Target, a carrier domain-containing protein from Pseudomonadota: MTTLSSPAEANAKLEREVAQLMVSALNLEVAPESIQADSELYGDGLGLDSIDILEIALVVSKQYGIQMKTEGEDNFAIFKSLRSLSAYIAEKRTK

Starting binder, a 63-residue minibinder: SFLRPIIKEYLYAGGPKGRELFINRVRRRGLNEAAIILEKYLYEPPTEETIRAIEREFLKVLQ

The predicted pose of the binder on its target:
Amino acid sequence: MTTLSSPAEANAKLEREVAQLMVSALNLEVAPESIQADSELYGDGLGLDSIDILEIALVVSKQYGIQMKTEGEDNFAIFKSLRSLSAYIAEKRTK
Amino acid sequence: SFLRPIIKEYLYAGGPKGRELFINRVRRRGLNEAAIILEKYLYEPPTEETIRAIEREFLKVLQ
Repeated sequence: MTTLSSPAEANAKLEREVAQLMVSALNLEVAPESIQADSELYGDGLGLDSIDILEIALVVSKQYGIQMKTEGEDNFAIFKSLRSLSAYIAEKRTK
Repeated sequence: SFLRPIIKEYLYAGGPKGRELFINRVRRRGLNEAAIILEKYLYEPPTEETIRAIEREFLKVLQ
């Protein structure tokens, strides 16, 4: 069982895990630690395209047991950055 | 679902030809099940109903 000192430390830990997952899943040529949490995943940030994002979405859903529903609003903000993706995972994960 | 933005990008990719290019990119990444799902909707209008249908298909793959 892991006990975290603060919400910021819990967020940082998850962000590192997700960064590692992204680097591994997409076979990126960067260290996970070098990914700035607020940098955009698309375009000028990591330079990912929509297919990269699809792959991340599938891998993340399986890794964290995210329950996908057909209801809901547009969630373009989820894929904006490592931080936004990690915050979504923290909210929706089941494992 | 958080796949919704990607599904919309596919549906608005520029008609069936744009969608085929998207599917080809998906296949080149080795995401063959995802490509099969998207191909079923090659000619479908980009309606909320179509978006939800694709979402349901992706849910089945993640089981």

The target's site is largely helical. Nonpolar Ile51, Ile53, Leu54, Ala57 and Leu58 lie beside Ser50 and the acidic Asp49, Asp52 and Glu55. The Gln67 to Thr70 loop and a helix bearing Asn75, Phe76 and Phe79 extend the surface.

Every structure and binding outcome here is computed, not measured. Each trial changes the working design, meaning the best binder so far.

## Trial 1: position 56

If you try Arg56 to Lys in the binder, what outcome do you anticipate?

Result: Essentially no change in predicted binding. Neither side chain makes steady target contact from this helix 4 position, and Arg56 stays.

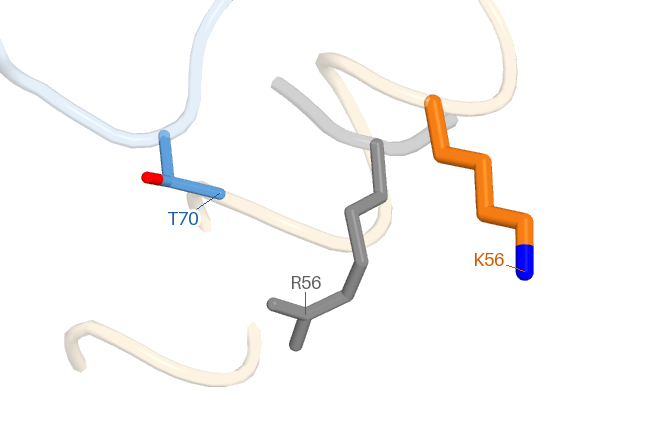
Arg56 to Lys near target Thr70, with the old side chain gray, the new one orange and the target blue. The close-ups each come from a single predicted structure, whose polar contacts are dashed; the discussion ignores those that don't recur across predictions.

## Trial 2: positions 6 and 29

In the model, do Ile6 to Arg and Arg29 to Met tighten or loosen the complex?

Result: They loosen the modelled complex, leaving no reliable pose. Binder Ile6 rests against target Ile53 and Leu54, while binder Arg29 forms salt bridges with target Asp49 and Asp52. Burying a charge or losing those bridges could be responsible.

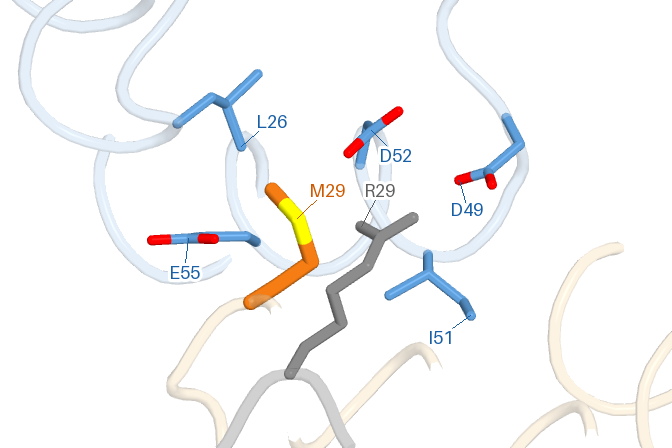
Arg29 to Met near target Asp49, Ile51, Asp52 and Glu55.

## Trial 3: positions 26 and 55

What do Val26 to Trp and Glu55 to Tyr in the binder do to the interaction?

Result: They loosen the predicted interaction, and the binder's placement becomes uncertain. Val26 in helix 2 meets target Ile51, where tryptophan may be too bulky. Binder Glu55 only grazes target Lys69 and Thr70, but its replacement may also contribute.

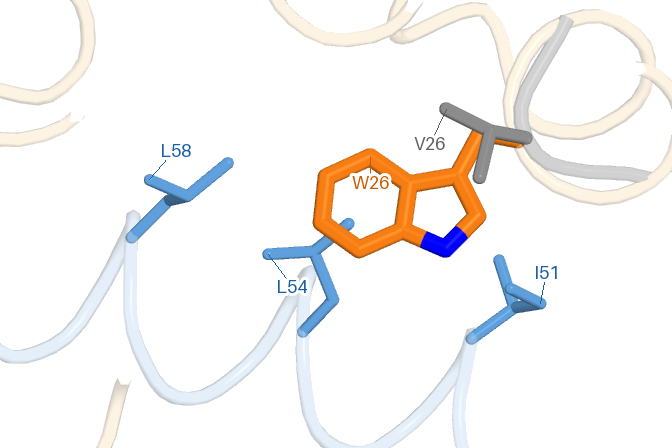
Val26 to Trp, overlaid on the earlier pose, with target Ile51, Leu54 and Leu58.

## Trial 4: positions 25 and 52

Is binding impaired by Arg25 to Leu and Arg52 to His?

Result: No, predicted binding is preserved, though neither change is kept. Binder Leu25 still touches target Ile51 but loses the salt bridge to Asp49, and binder His52 loses contact with target Thr70. Both lost contacts appear dispensable.

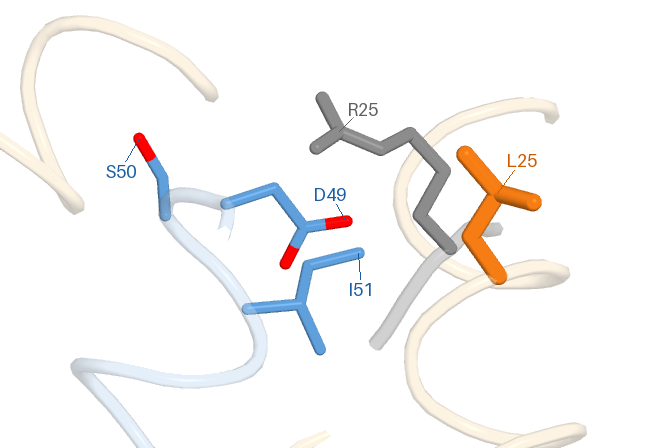
Arg25 to Leu beside target Asp49, Ser50 and Ile51.

## Trial 5: position 5

Does Pro5 to Ala improve binding, or is it a liability?

Result: Neither; it is predicted to be neutral. Both small side chains reach target Phe76 from helix 1, and Pro5 stays.

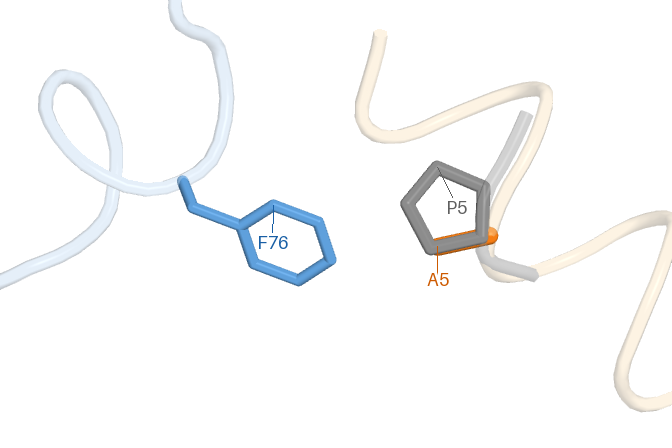
Pro5 to Ala beside target Phe76, with the old binder overlaid on the new pose.

## Trial 6: position 9

Is Glu9 to Thr affinity-enhancing, affinity-reducing or affinity-neutral?

Result: Affinity-reducing in the model, with no dependable pose. Glu9 in helix 1 hydrogen-bonds to target Ser50, and threonine is probably too short to do the same.

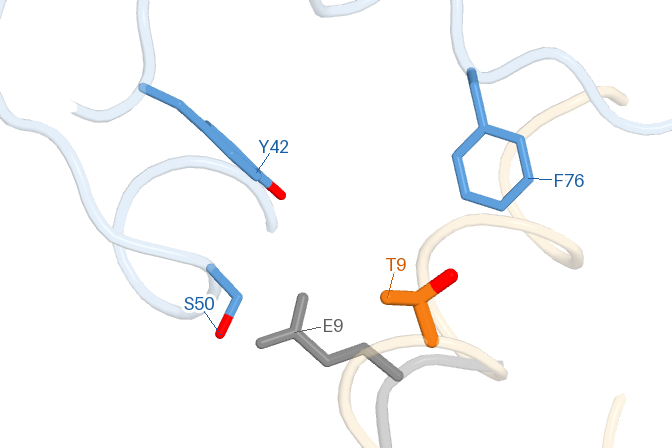
Glu9 to Thr, overlaid on the earlier pose, with target Tyr42, Ser50 and Phe76.

## Trial 7: position 6

If you try Ile6 to Leu, what do you expect for binding?

Result: A large predicted improvement, making this the working design. The helix 1 side chain keeps target Leu54 and trades Ile53 for Ser50 and Ile51. The backbone of binder Leu62 also gains a hydrogen bond to target Ser61. Leucine branches farther from the backbone than isoleucine, which may let the helix seat better.

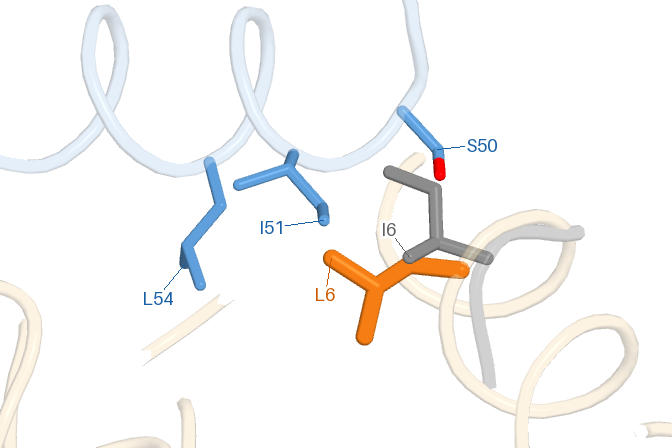
Ile6 to Leu with target Ser50, Ile51 and Leu54, the old binder overlaid on the new pose.

## Trial 8: positions 9, 29 and 59

Do Glu9 to Val, Arg29 to Val and Leu59 to Phe tighten or loosen the complex?

Result: They greatly loosen the modelled complex, and no clear pose emerges. Valine can replace neither Glu9's hydrogen bond to target Ser50 nor Arg29's salt bridges to target Asp49, Asp52 and Glu55. These losses are plausible causes, though the change at binder Leu59, which skims the target loop, cannot be excluded.

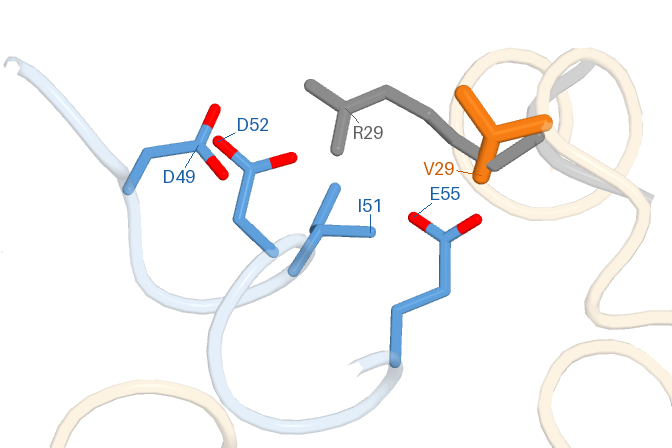
Arg29 to Val, overlaid on the earlier pose, with target Asp49, Ile51, Asp52 and Glu55.

## Trial 9: positions 17 and 20

What do Lys17 to Arg and Glu20 to Gln do to the interaction?

Result: Nothing notable; the predicted interaction holds. These helix 2 positions lack steady target contact before and after, and neither change is kept.

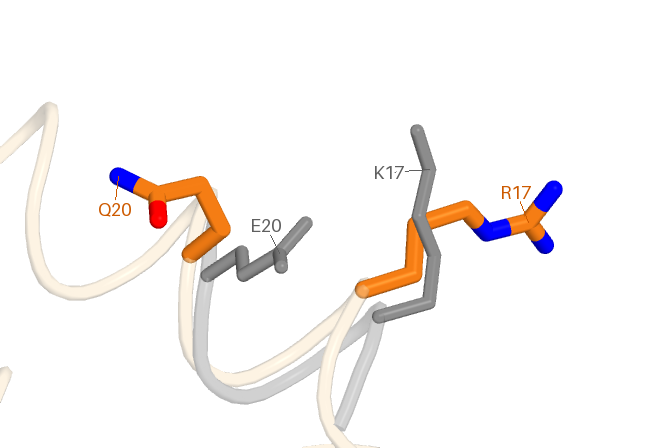
Lys17 to Arg and Glu20 to Gln, with no target residue close enough to draw.

## Trial 10: positions 3, 26 and 59

Is binding impaired by Leu3 to Ala, Val26 to Met and Leu59 to Phe?

Result: Yes, predicted binding is impaired. Ala3 brushes target Asn75 instead of Leu54, Met26 keeps target Ile51, and Phe59 settles against target Met68 and Lys69. Binder Ser1 and Phe2 gain backbone hydrogen bonds to target Asn75, but Phe2 stops packing there, and binder Leu62 loses target Ala57 and Ser61. The losses may outweigh the gains.

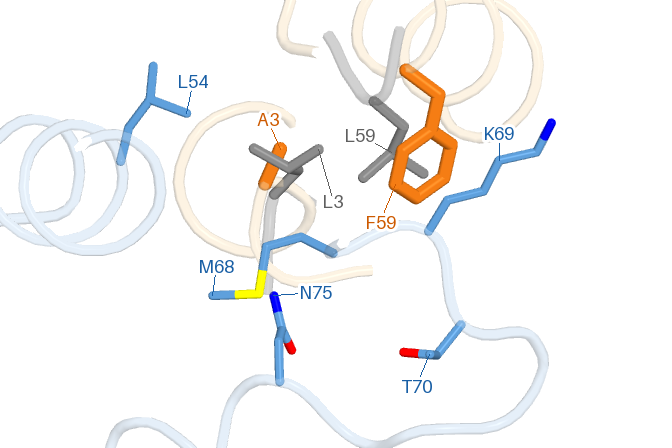
Leu59 to Phe and Leu3 to Ala with target Leu54, Met68, Lys69, Thr70 and Asn75.

## Trial 11: position 12

Does Tyr12 to Phe improve binding, or is it a liability?

Result: It is a predicted liability. Neither ring steadily touches the target from helix 1, so the contacts do not explain the cost of removing the hydroxyl.

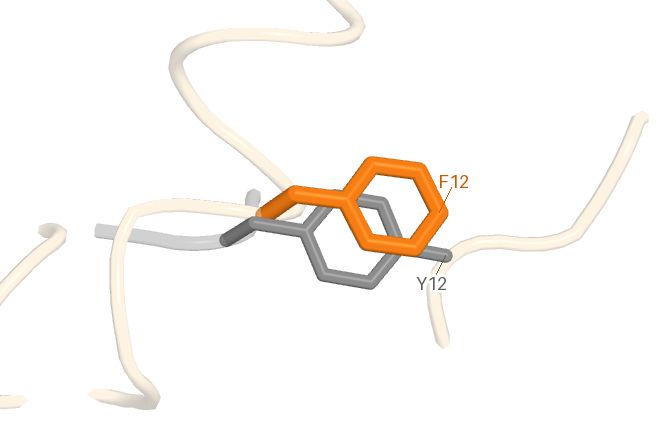
Tyr12 to Phe, with no target residue close enough to draw.

## Trial 12: position 2

How would you categorise the effect of Phe2 to Tyr on affinity?

Result: Strongly affinity-reducing in the model, with no trustworthy pose. Phe2, in the binder's opening loop, nestles among target Ala57, Met68, Asn75 and Phe79. This mostly nonpolar pocket probably has little room for a hydroxyl, or no suitable partner for it.

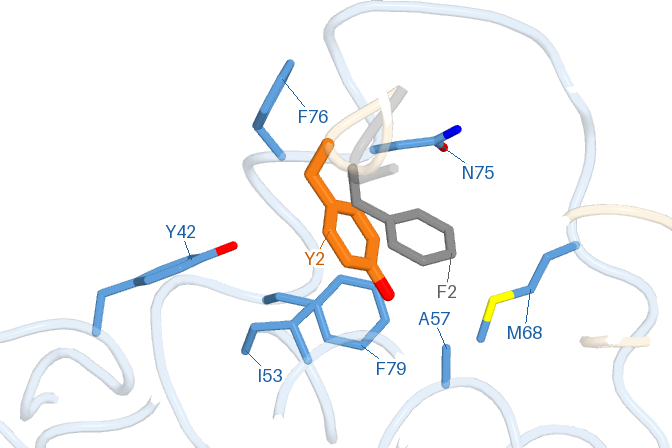
Phe2 to Tyr, overlaid on the earlier pose, with target residues including Ala57, Met68, Asn75 and Phe79.

## Trial 13: positions 3, 4 and 9

What do you anticipate from Leu3 to Asn, Arg4 to Trp and Glu9 to Ser?

Result: A steep predicted decline, with the pose unresolved. In the working design, Leu3 only grazes target Leu54 and Arg4 has no steady contact. Losing Glu9's bond to target Ser50 would fit trial 6, but all three changes may contribute.

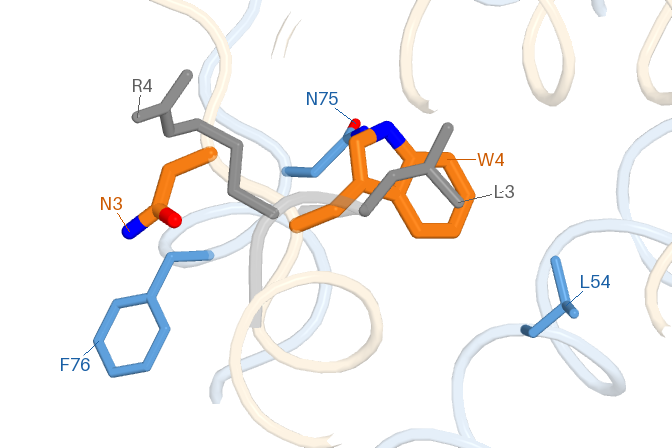
Arg4 to Trp and Leu3 to Asn with target Leu54, Asn75 and Phe76.

## Trial 14: positions 7 and 58

Do Ile7 to Val and Phe58 to Ile tighten or loosen the complex?

Result: They tighten the modelled complex, and both are carried forward. Ile58 in helix 4 sits against target Leu54, which phenylalanine hardly reaches, while position 7 has no steady contact either way. Better packing is a plausible reason, though neither change is tested alone.

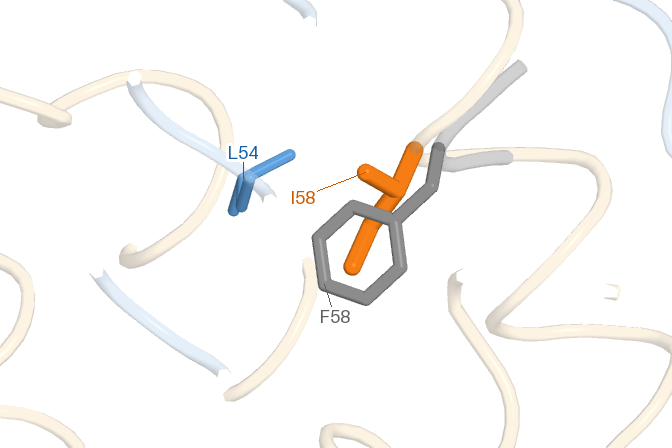
Phe58 to Ile beside target Leu54.

## Trial 15: positions 2 and 59

What do Phe2 to Gln and Leu59 to Gly do to the interaction?

Result: They sharply loosen the predicted interaction, leaving the placement uncertain. Polar glutamine replaces the pocket-filling ring. Glycine removes a side chain now lying against target Met68, Lys69 and Thr70, and may destabilise helix 4. Either could be costly.

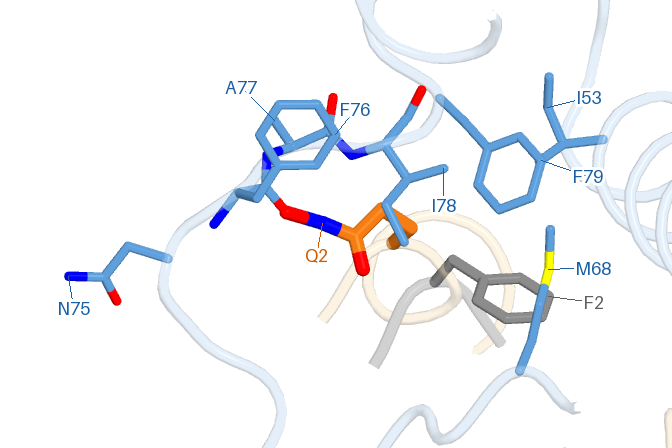
Phe2 to Gln with target residues including Ile53, Met68, Asn75 and Phe79.

## Trial 16: position 20

Is binding impaired by Glu20 to Gln alone?

Result: No, predicted binding is preserved. As in trial 9, neither side chain steadily engages the target, and Glu20 stays.

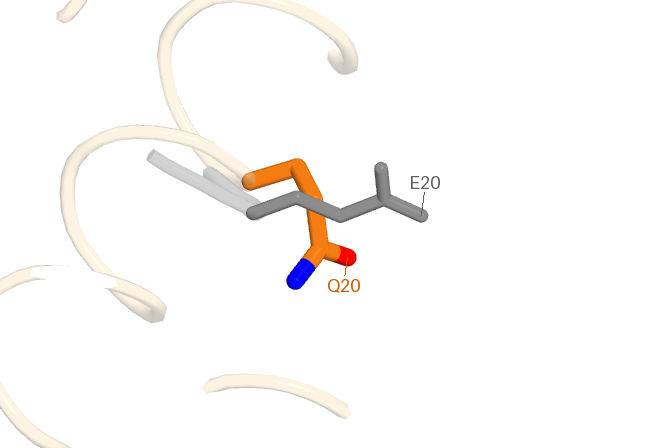
Glu20 to Gln, with no target residue close enough to draw.

## Trial 17: positions 8, 14 and 61

Do Lys8 to Ile, Gly14 to Pro and Val61 to Ser improve binding, or are they a liability?

Result: They improve predicted binding, and all join the working design. None of the new residues steadily touches the target, and Val61's faint contact with target Leu58 disappears. However, binder Phe2 gains target Ile53, and binder Leu62 gains target Leu54. The effect seems indirect, perhaps involving a loop stiffened by proline, but no change is isolated.

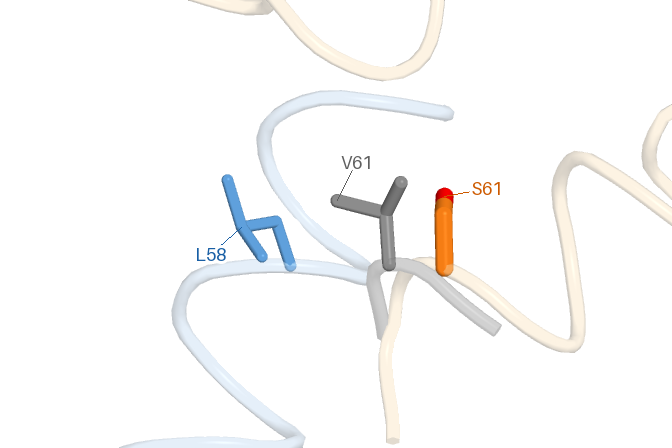
Val61 to Ser near target Leu58.

## Trial 18: positions 4, 5 and 6

Together, are Arg4 to Lys, Pro5 to Ala and Leu6 to Ile affinity-enhancing, affinity-reducing or affinity-neutral?

Result: Strongly affinity-reducing in the model, with no reliable pose. Arg4 has no steady contact, and Ala5, beside target Phe76, is tolerated in trial 5. The likeliest cause is reversing trial 7, giving up leucine's fit against target Ser50, Ile51 and Leu54.

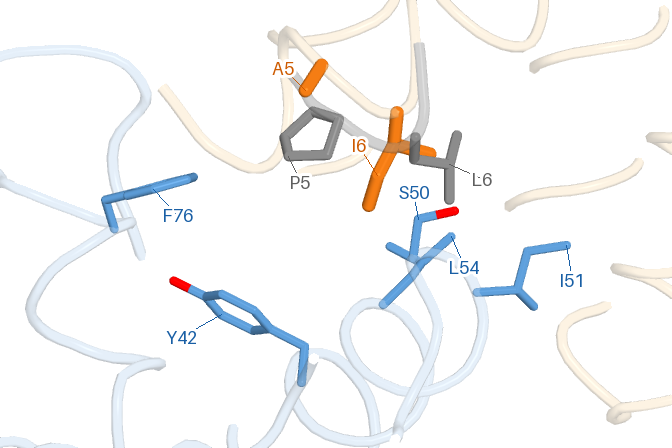
Leu6 to Ile and Pro5 to Ala with target Tyr42, Ser50, Ile51, Leu54 and Phe76.

## What this target wants

The best design comes from trial 17 and is predicted to bind far better than the start. It carries Ile6 to Leu, Ile7 to Val, Lys8 to Ile, Gly14 to Pro, Phe58 to Ile and Val61 to Ser.

Final binder: SFLRPLVIEYLYAPGPKGRELFINRVRRRGLNEAAIILEKYLYEPPTEETIRAIEREILKSLQ

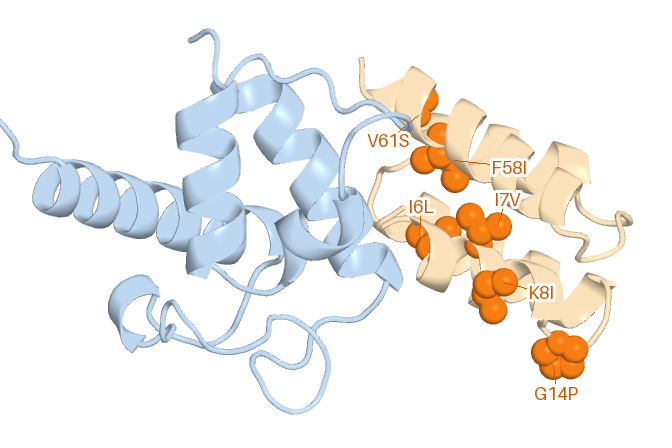
The final complex, with the target pale blue, the binder pale orange and side chains that differ from the start as orange spheres.

The predictions favor a closely fitted nonpolar core. Binder position 2 calls for phenylalanine in the pocket around target Met68 and Phe79, and position 6 for leucine against target Ile51 and Leu54. Binder Phe22 and Val26 also cover target Ile51, while binder Leu31, Ile58 and Leu62 gather around target Leu54. Binder Leu59 meets the target loop, and a small residue at position 5 suffices for target Phe76.

At the polar edge, they favor binder Glu9 for target Ser50 and probably Arg29 for target Asp52 and Glu55, although Arg29 is never changed alone. Binder positions 17, 20, 25, 52 and 56 tolerate the replacements tried.

The predictions argue against polar groups at binder position 2, isoleucine at 6, shorter side chains at 9 and phenylalanine at 12. Less certainly, they also disfavor charge at 6, extra bulk at 26, and glycine or phenylalanine at 59.